Nanobody design against an ASCH domain-containing protein from Streptomyces

The starting design is a 119-residue nanobody that sits against a surface of helices and loops on a Streptomyces ASCH domain-containing protein. All structures and outcomes here are computed predictions, and none has been measured.

Target sequence: MKALTVHQPWADAIAYGGKRIENRSWTPPAAAVGSTILIHAGKTFDPTARFVITDWKALDNWPDARGAIIATAVLAGHHRADGCCAPWGDARGHHWQLTDVQPLTEPVPCRGAQRLWTPGVAVQAIRTA

Starting nanobody: QVQLVESGGGLVQAGGSLRLSCGASGTIGSINLMGWYRQASGKQRELVASILNNGNPGYADSVKGRFTISRDNAKNTVYLQMNSLKPEDTAVYYCKATIYSNSGKKQYWGQGTQVTVSS

Predicted complex (target, then binder):
């Protein structure tokens, strides 16, 4: 099972905030489309989120886990950005479409990596809420 | 560390106005959420208003249209203009700051300032 590392607060936005479009400059491998992926919250915080996340309760209430797997999602598809998918989709690059997002009952600490990567931790111990 | 100091509380008659201020000292960071909570005697602390450092405000339904939150980022100060005050607005008002960085999320509270609205 592959994982994708996402900066905060975007990882929490996926897990708890209804974000279903992930922005990447690259497309996923064809074999990953339709598969379940792990959402890994990285250590970095993206301050540009203040221009997109306007729900003042959301940021205050979200857990802000870092360096941990926090959810599962189905990578349902992807498409080239074309002024679509507001408010989550950027104007450029590729939009990855996520469905069936399931937050974990507890974060699973682990290091992140670039692109789609395979966790070294026991994936079978991952439990969703 | 961040310290928050509230001011502007007091006694006011119903229908009156007050302006609360909260000054933040210390390292506040490039992204933060500042706001006001209140706690009436015997009740749980509740959110009143909050504002991101980009200026987007949010309000509890009970104060919408009567209270206005604003901020001065140069002074790291947030303001709560409270108009058309009602006795049910009587509470201790607390400033809260949530600061986001690569080190994580940090939350800070002020000491509180009493607001009393008499009928």
């Amino acid at each position: 099972m592959k994982a994708l590392t996402v900066h905060q607060p975007w990882a929490d936005a996926i897990a708890y905030g209804g974000k279903r479009i992930e922005n990447r400059s690259w497309t996923p491998p064809a074999a990953a489309v339709g598969s379940t992926i792990l959402i890994h919250a990285g250590k970095t915080f993206d301050p540009t989120a203040r221009f997109v996340i306007t729900d003042w309760k959301a940021l205050d209430n979200w857990p802000d886990a870092r360096g941990a797997i926090i959810a599962t999602a189905v990578l349902a598809g992807h498409h080239r950005a074309d002024g679509c998918c507001a408010p989550w989709g950027d104007a450029r690059g590729h939009h990855w479409q996520l469905t069936d997002v399931q937050p974990l009952t507890e974060p699973v600490p682990c290091r992140g990596a670039q692109r789609l990567w395979t966790p070294g931790v026991a994936v079978q111990a991952i439990r969703t809420a | 560390q961040v310290q928050l100091v509230e001011s502007g509380g007091g006694l006011v008659q119903a229908g009156g106005s007050l302006r609360l201020s909260c000054g933040a000292s210390g390292t506040i960071g490039s992204i933060n959420l500042m706001g006001w909570y209140r706690q009436a005697s015997g009740k749980q602390r509740e959110l009143v208003a909050s504002i991101l450092n980009n200026g987007n405000p949010g309000y509890a339904d009970s104060v919408k249209g009567r209270f206005t939150i604003s901020r001065d980022n140069a002074k790291n100060t947030v303001y709560l203009q409270m108009n058309s005050l009602k006795p049910e607005d009587t509470a201790v008002y607390y400033c809260k700051a949530t600061i986001y960085s690569n080190s994580g999320k940090k939350q800070y509270w002020g000491q509180g300032t009493q607001v009393t609205v008499s009928s």

Residues are numbered sequentially along each chain, without an antibody numbering scheme. In CDR1, binder I31 rests on target F45, P47 and R50, and binder L33 on target W56 and D60. Binder L47 and S50 also lie against target W56, while binder N54 hydrogen-bonds to the backbone of target R50. Target D60 forms a salt bridge with binder K96 and hydrogen bonds with binder Y37 and T98. In CDR3, binder Y100 lies on target F45 and L59, and binder S101, N102 and K105 make hydrogen bonds along the target's loops.

Each step edits the incumbent, the best design so far, and is compared with it.

1. The edits are Y to K at position 59 and Y to F at position 100. Predicted binding strength is higher than for the starting design. In CDR2, binder Y59 only grazed target W56, whereas the lysine rests on target T54. Binder F100 keeps the tyrosine's packing on target F45 and L59 without its hydrogen bond to the L59 backbone, so a nonpolar ring seems sufficient here. Binder L52 takes over from S50 against target W56, and binder Q107 bonds to the backbone of target D60. Neither edit can be credited alone, and both enter the incumbent.

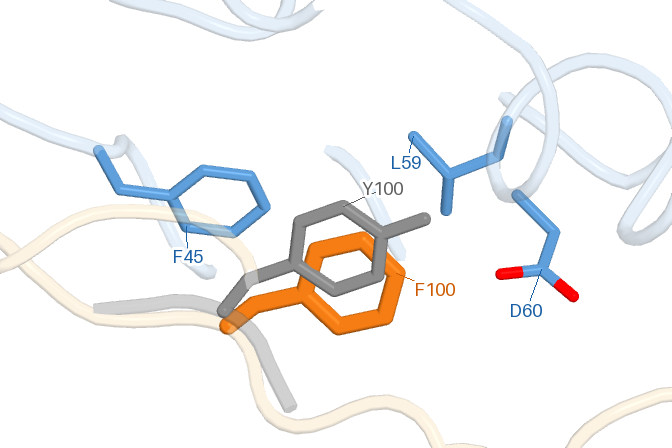
Y to F at position 100 beside target F45, L59 and D60, with the old side chain gray, the new one orange and target residues blue. In every panel, a dashed line is a polar contact in that particular model; the description keeps to bonds found in a majority of the models.

2. The edit is N to G at position 102. Modelled recognition of the target is far poorer. In CDR3, the asparagine packed on target T44 and made hydrogen bonds to the F45 backbone and, through its own backbone, to R66. Glycine merely brushes target K43 and R66, suggesting that the side chain fastens this loop to the target. The incumbent stands.

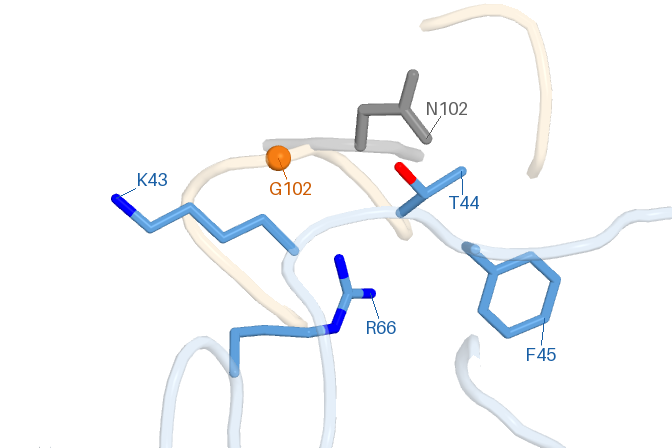
N to G at position 102, with target K43, T44, F45 and R66.

3. The edit is G to S at position 104. It is predicted to reduce affinity. Both residues make only glancing contact with target D64 and R66, but binder N102 now loses its packing on target T44, and binder K59 leaves target T54. Glycine may allow a CDR3 backbone shape that a side chain disfavors. It stays in the incumbent.

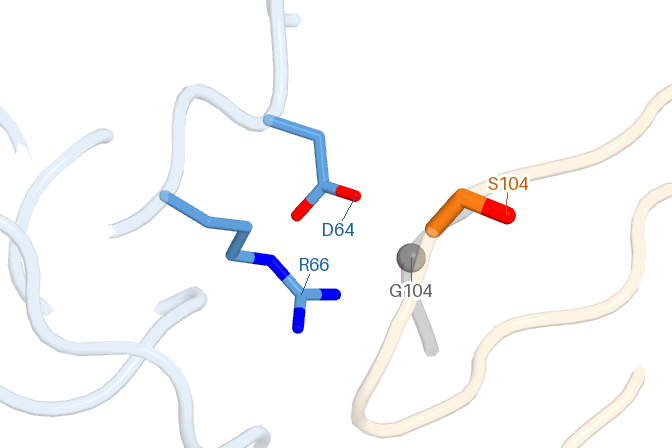
G to S at position 104, with target D64 and R66.

4. The edits are S to H at position 101 and K to N at position 105. Their computed effect on binding is strongly unfavorable, and the variant cannot be placed reliably on the target. The backbone of binder S101 had bonded to target R66. Binder K105 had reached the backbones of target D60 and W62, and had both packed on and bonded to D64. Asparagine may be too short for that span, though the histidine could also contribute. Neither edit is kept.

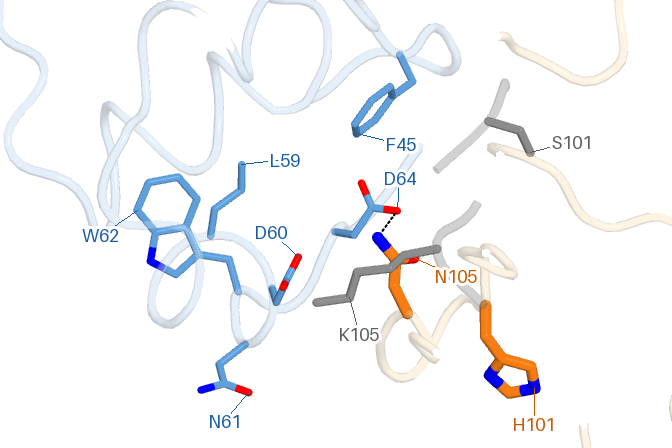
K to N at position 105 and S to H at position 101, near target F45, D60, W62 and D64.

5. The edit is N to L at position 102. The binder's predicted hold on the target is far weaker. Leucine is close to asparagine in size, yet like glycine it loses the packing and hydrogen bonds and only skims target K43 and R66. The position therefore appears to need the amide's hydrogen bonding as well as its bulk. N102 stays.

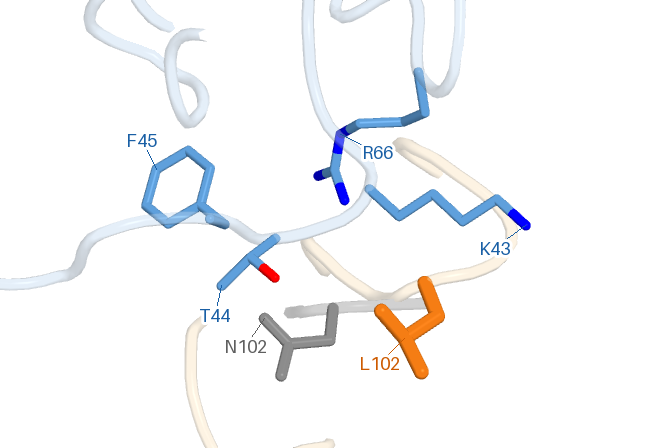
N to L at position 102, with target K43, T44, F45 and R66.

6. The edits are S to L at position 50 and N to E at position 54. Modelled binding strength is higher than for the incumbent. These CDR2 residues had only slight contact with target W56 and R50, respectively. Now the leucine packs against target D60, the glutamate forms a salt bridge with target R50, and binder I51 settles on target W56. Added packing and charge pairing may outweigh the hydrogen bonds lost from binder N102 to target R66 and from binder Q107 to target D60. The edits are carried forward together, their separate shares unknown.

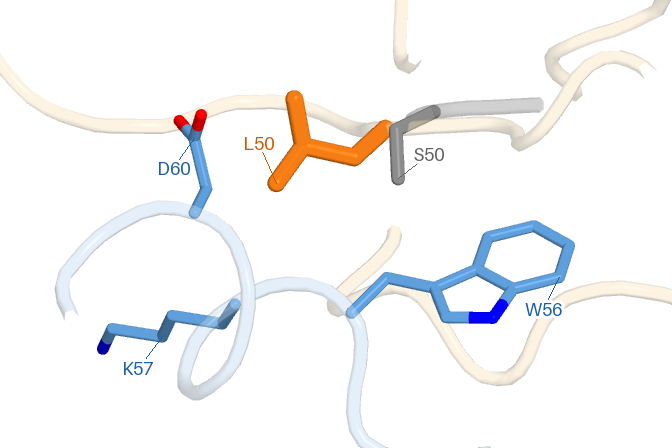
S to L at position 50, with target W56, K57 and D60.

7. The edits are G to N at position 58 and F to I at position 100. Predicted recognition of the target is poorer. The glycine grazed target W56, while the asparagine finds no lasting partner. Isoleucine still packs on target F45 and L59, but binder L50 comes away from target D60. A branched chain may cover the patch less well than a ring, or CDR2 may miss its glycine. Both edits are dropped.

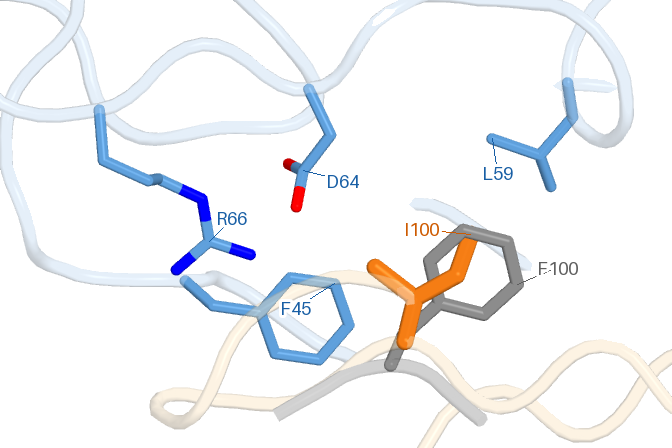
F to I at position 100, with target F45, L59, D64 and R66.

8. The edits are K to Y at position 59 and S to E at position 101. They are predicted to reduce affinity sharply. The lysine lightly touched target T54 and W56, and the restored tyrosine has no steady contact. Glutamate keeps the serine's backbone bond to target R66. Binder I51 leaves target W56, while the backbones of binder N56 and N102 gain bonds to target W56 and R66, respectively. These changes do not explain so large a drop. The incumbent stands.

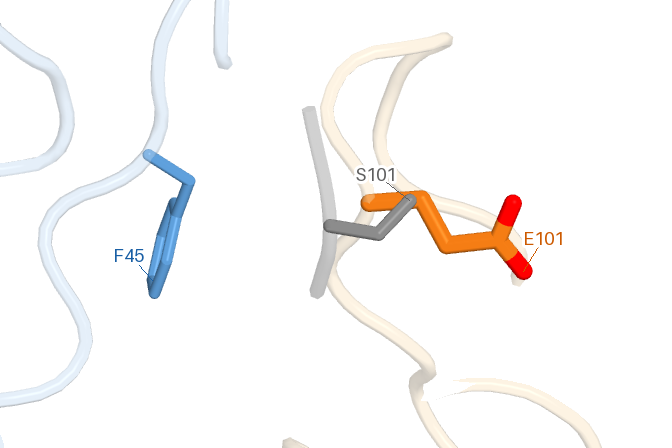
S to E at position 101, with target F45.

9. The edits are K to R at position 59 and K to L at position 105. Their modelled effect on binding is strongly unfavorable, and no dependable pose emerges. Binder K59 had only marginal contact with target T54 and W56. Binder K105 is the likelier loss, since leucine cannot donate side-chain hydrogen bonds to the backbones of target D60 and W62, but the pair does not isolate it. Both lysines stay.

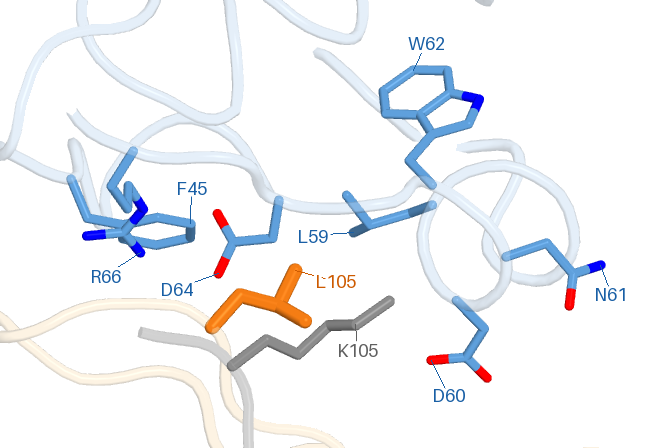
K to L at position 105, among target residues including D60, W62 and D64.

10. The edits are K to D at position 59 and G to E at position 104. The binder's computed hold is far weaker. Aspartate only grazes target W56, and glutamate, like glycine, hardly meets target D64 and R66. Binder N102 loses target T44 and F45, and binder I51 loses target W56, although bonds return from binder N102 to target R66 and from binder Q107 to target D60. The loss at T44 echoes step 3, so a side chain at 104 may again disturb CDR3. Neither edit is kept.

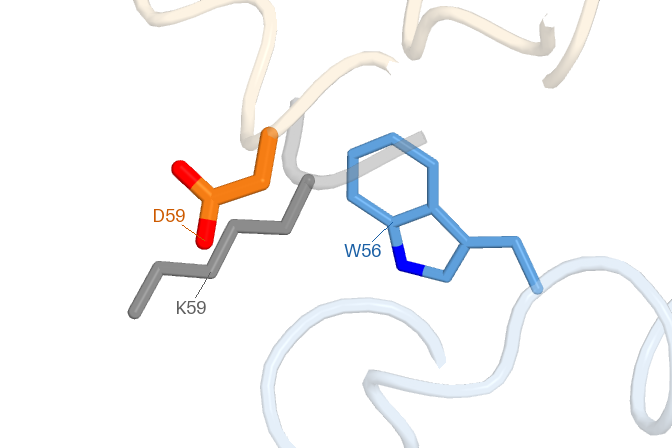
K to D at position 59 near target W56, with the old binder laid onto the new pose.

11. The edit is K to R at position 105. Predicted binding strength is lower than for the incumbent. Arginine reproduces the lysine's contacts with target D60, W62 and D64, so the contacts alone offer no explanation. Its broad guanidinium group may fit among the backbone carbonyls less neatly than lysine's compact amine. K105 stays.

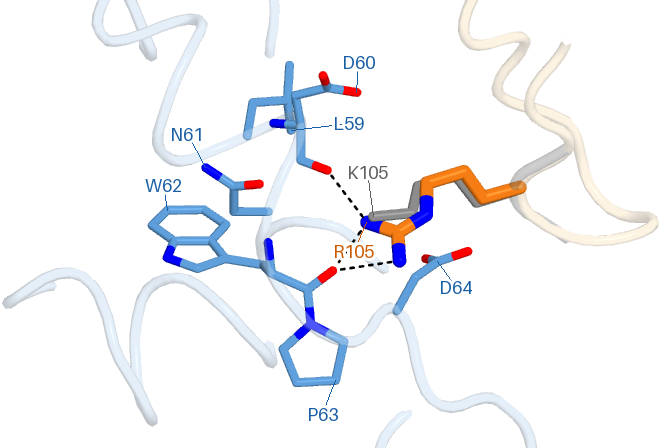
K to R at position 105, among target residues including D60, W62 and D64.

12. The edit is I to F at position 31. Modelled recognition of the target is better. In CDR1, phenylalanine keeps the isoleucine's packing on target F45, P47 and R50 and extends to target L59. The backbone of binder S30 also gains a hydrogen bond to target R50. The larger ring probably covers this mostly nonpolar patch more fully, and the variant becomes the incumbent.

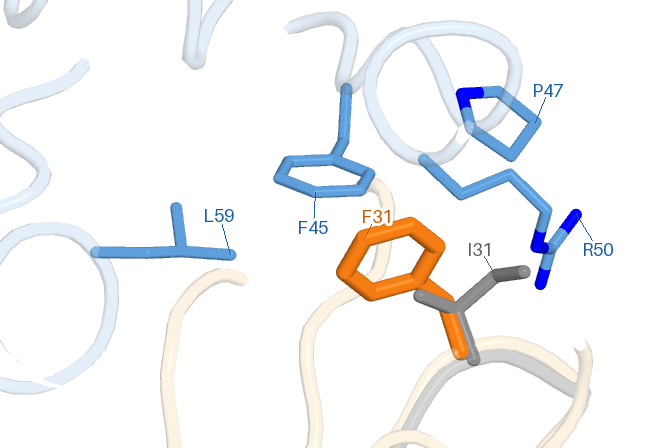
I to F at position 31, with target F45, P47, R50 and L59.

13. The edit is I to L at position 28. It is predicted to be roughly neutral for affinity. Neither side chain at this CDR1 position makes lasting contact with the target, so exchanging similar residues presumably matters little. The incumbent keeps I28.

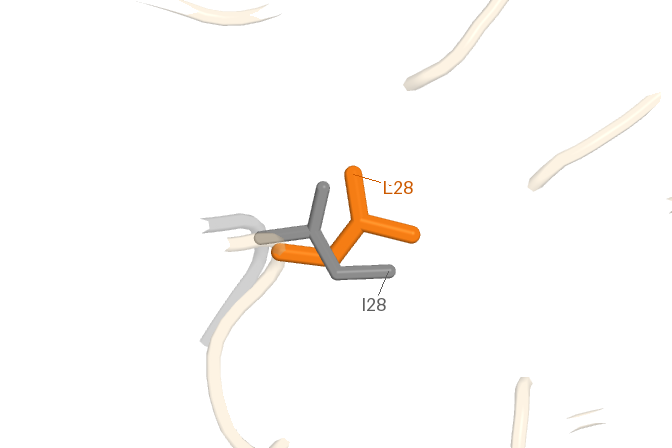
I to L at position 28, with no target residue close enough to be drawn.

14. The edit is L to P at position 33. Its computed effect on binding is unfavorable. The leucine lay against target W56, L59 and D60, and proline holds none of these contacts. Binder S30 also loses target R50, and binder L50 loses target D60. Proline's shorter reach and constrained backbone could both be responsible. L33 stays.

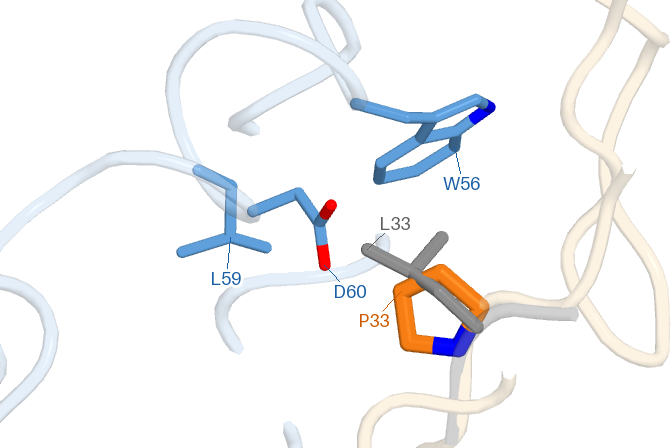
L to P at position 33, with target W56, L59 and D60.

15. The edit is N to Y at position 53. The binder's predicted hold is weaker. In CDR2, the asparagine just reached target R50, while tyrosine makes no stable contact. Binder F31 gains packing on target A49, but binder S30 loses its bond to target R50, hinting that the bulky ring nudges neighboring CDR1. The edit is dropped.

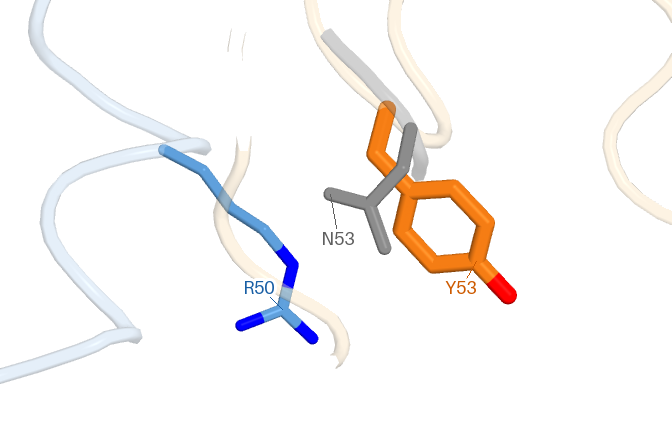
N to Y at position 53, with target R50.

16. The edits are F to S at position 31 and F to W at position 100. Modelled binding strength is lower than for the incumbent. Serine keeps only target F45, giving up P47, R50 and L59. Tryptophan retains target F45 and L59 and adds D60, which also gains a bond from binder Q107 but loses one from binder Y37. Binder S30 and L33 lose target R50 and L59, respectively. Step 12 makes the missing ring at 31 a plausible cause, though tryptophan may also crowd the site. Both phenylalanines stay.

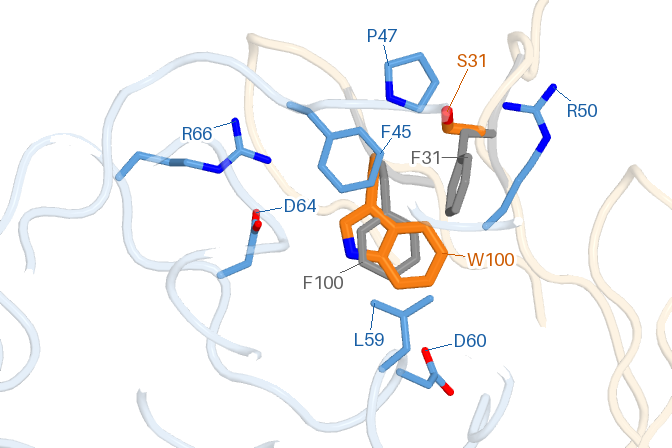
F to W at position 100 and F to S at position 31, near target F45, P47, R50, L59 and D60.

17. The edits are L to W at position 33 and G to D at position 104. Predicted recognition is far poorer, and the complex has no trustworthy arrangement. Tryptophan may be too large for the leucine's place against target W56, L59 and D60. Aspartate replaces a glycine that lay lightly against target D64 and R66, and might bend CDR3 or repel D64. Either could be responsible, and neither is kept.

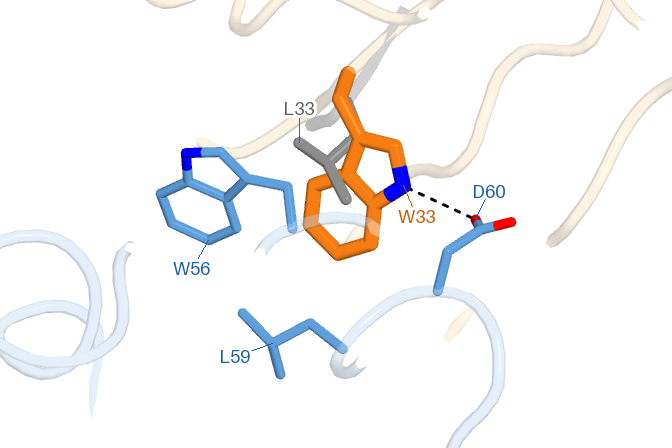
L to W at position 33, with target W56, L59 and D60.

18. The edit is K to F at position 105. It is predicted to reduce affinity greatly, leaving the binder's placement uncertain. Phenylalanine has neither a hydrogen-bond donor for the backbones of target D60 and W62 nor a charge to complement D64. Arginine, which has both, kept its pose, so this site appears to need a long, positive side chain. The incumbent stands.

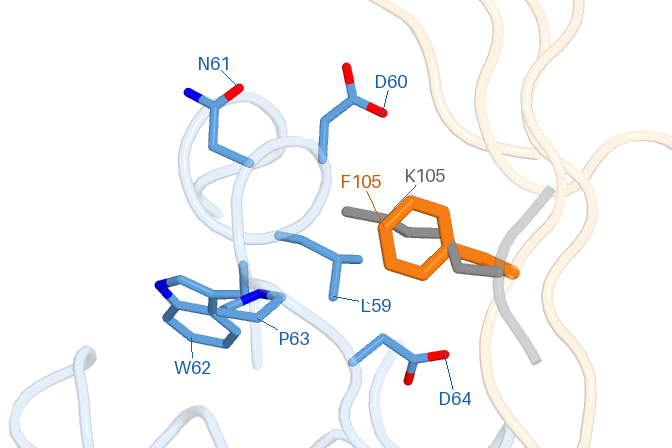
K to F at position 105 near target D60, W62 and D64, with the variant laid onto the earlier design's pose.

The best design overall comes from step 12 and carries F31, L50, E54, K59 and F100. It is predicted to bind far better than the start, with a confidently modelled interface.

Final nanobody: QVQLVESGGGLVQAGGSLRLSCGASGTIGSFNLMGWYRQASGKQRELVALILNEGNPGKADSVKGRFTISRDNAKNTVYLQMNSLKPEDTAVYYCKATIFSNSGKKQYWGQGTQVTVSS

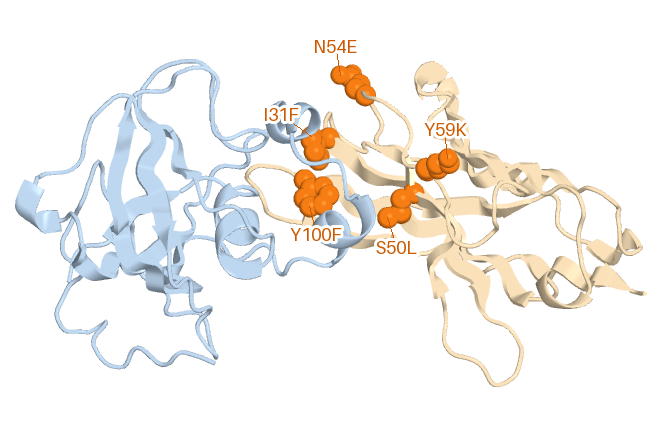
The final complex, with the target pale blue, the binder pale orange and side chains that differ from the start as orange spheres.

The predictions favor nonpolar cover for the target's exposed hydrophobic surface: phenylalanine at binder 31 over target F45, P47, R50 and L59, phenylalanine at 100 over F45 and L59, and leucines at 33, 50 and 52 around W56. The evidence is direct at 31 and 33, whereas 50 and 100 were changed only in pairs. Binder E54 and K59 are less certain: in the final model, E54 bonds to target R50 through its backbone, without the earlier salt bridge, and K59 has no firm contact.

The predictions also favor specific polar partners. Target D60 is met by binder Y37, K96 and T98, which were never varied. The target's loops call for asparagine at binder 102, against T44 and the F45 backbone, and lysine at 105, against D64 and the backbones of D60 and W62, with glycine between them at 104. They argue against nonpolar replacements at 102 or 105, even arginine at 105, a side chain at 104, proline at 33 and tyrosine at 53.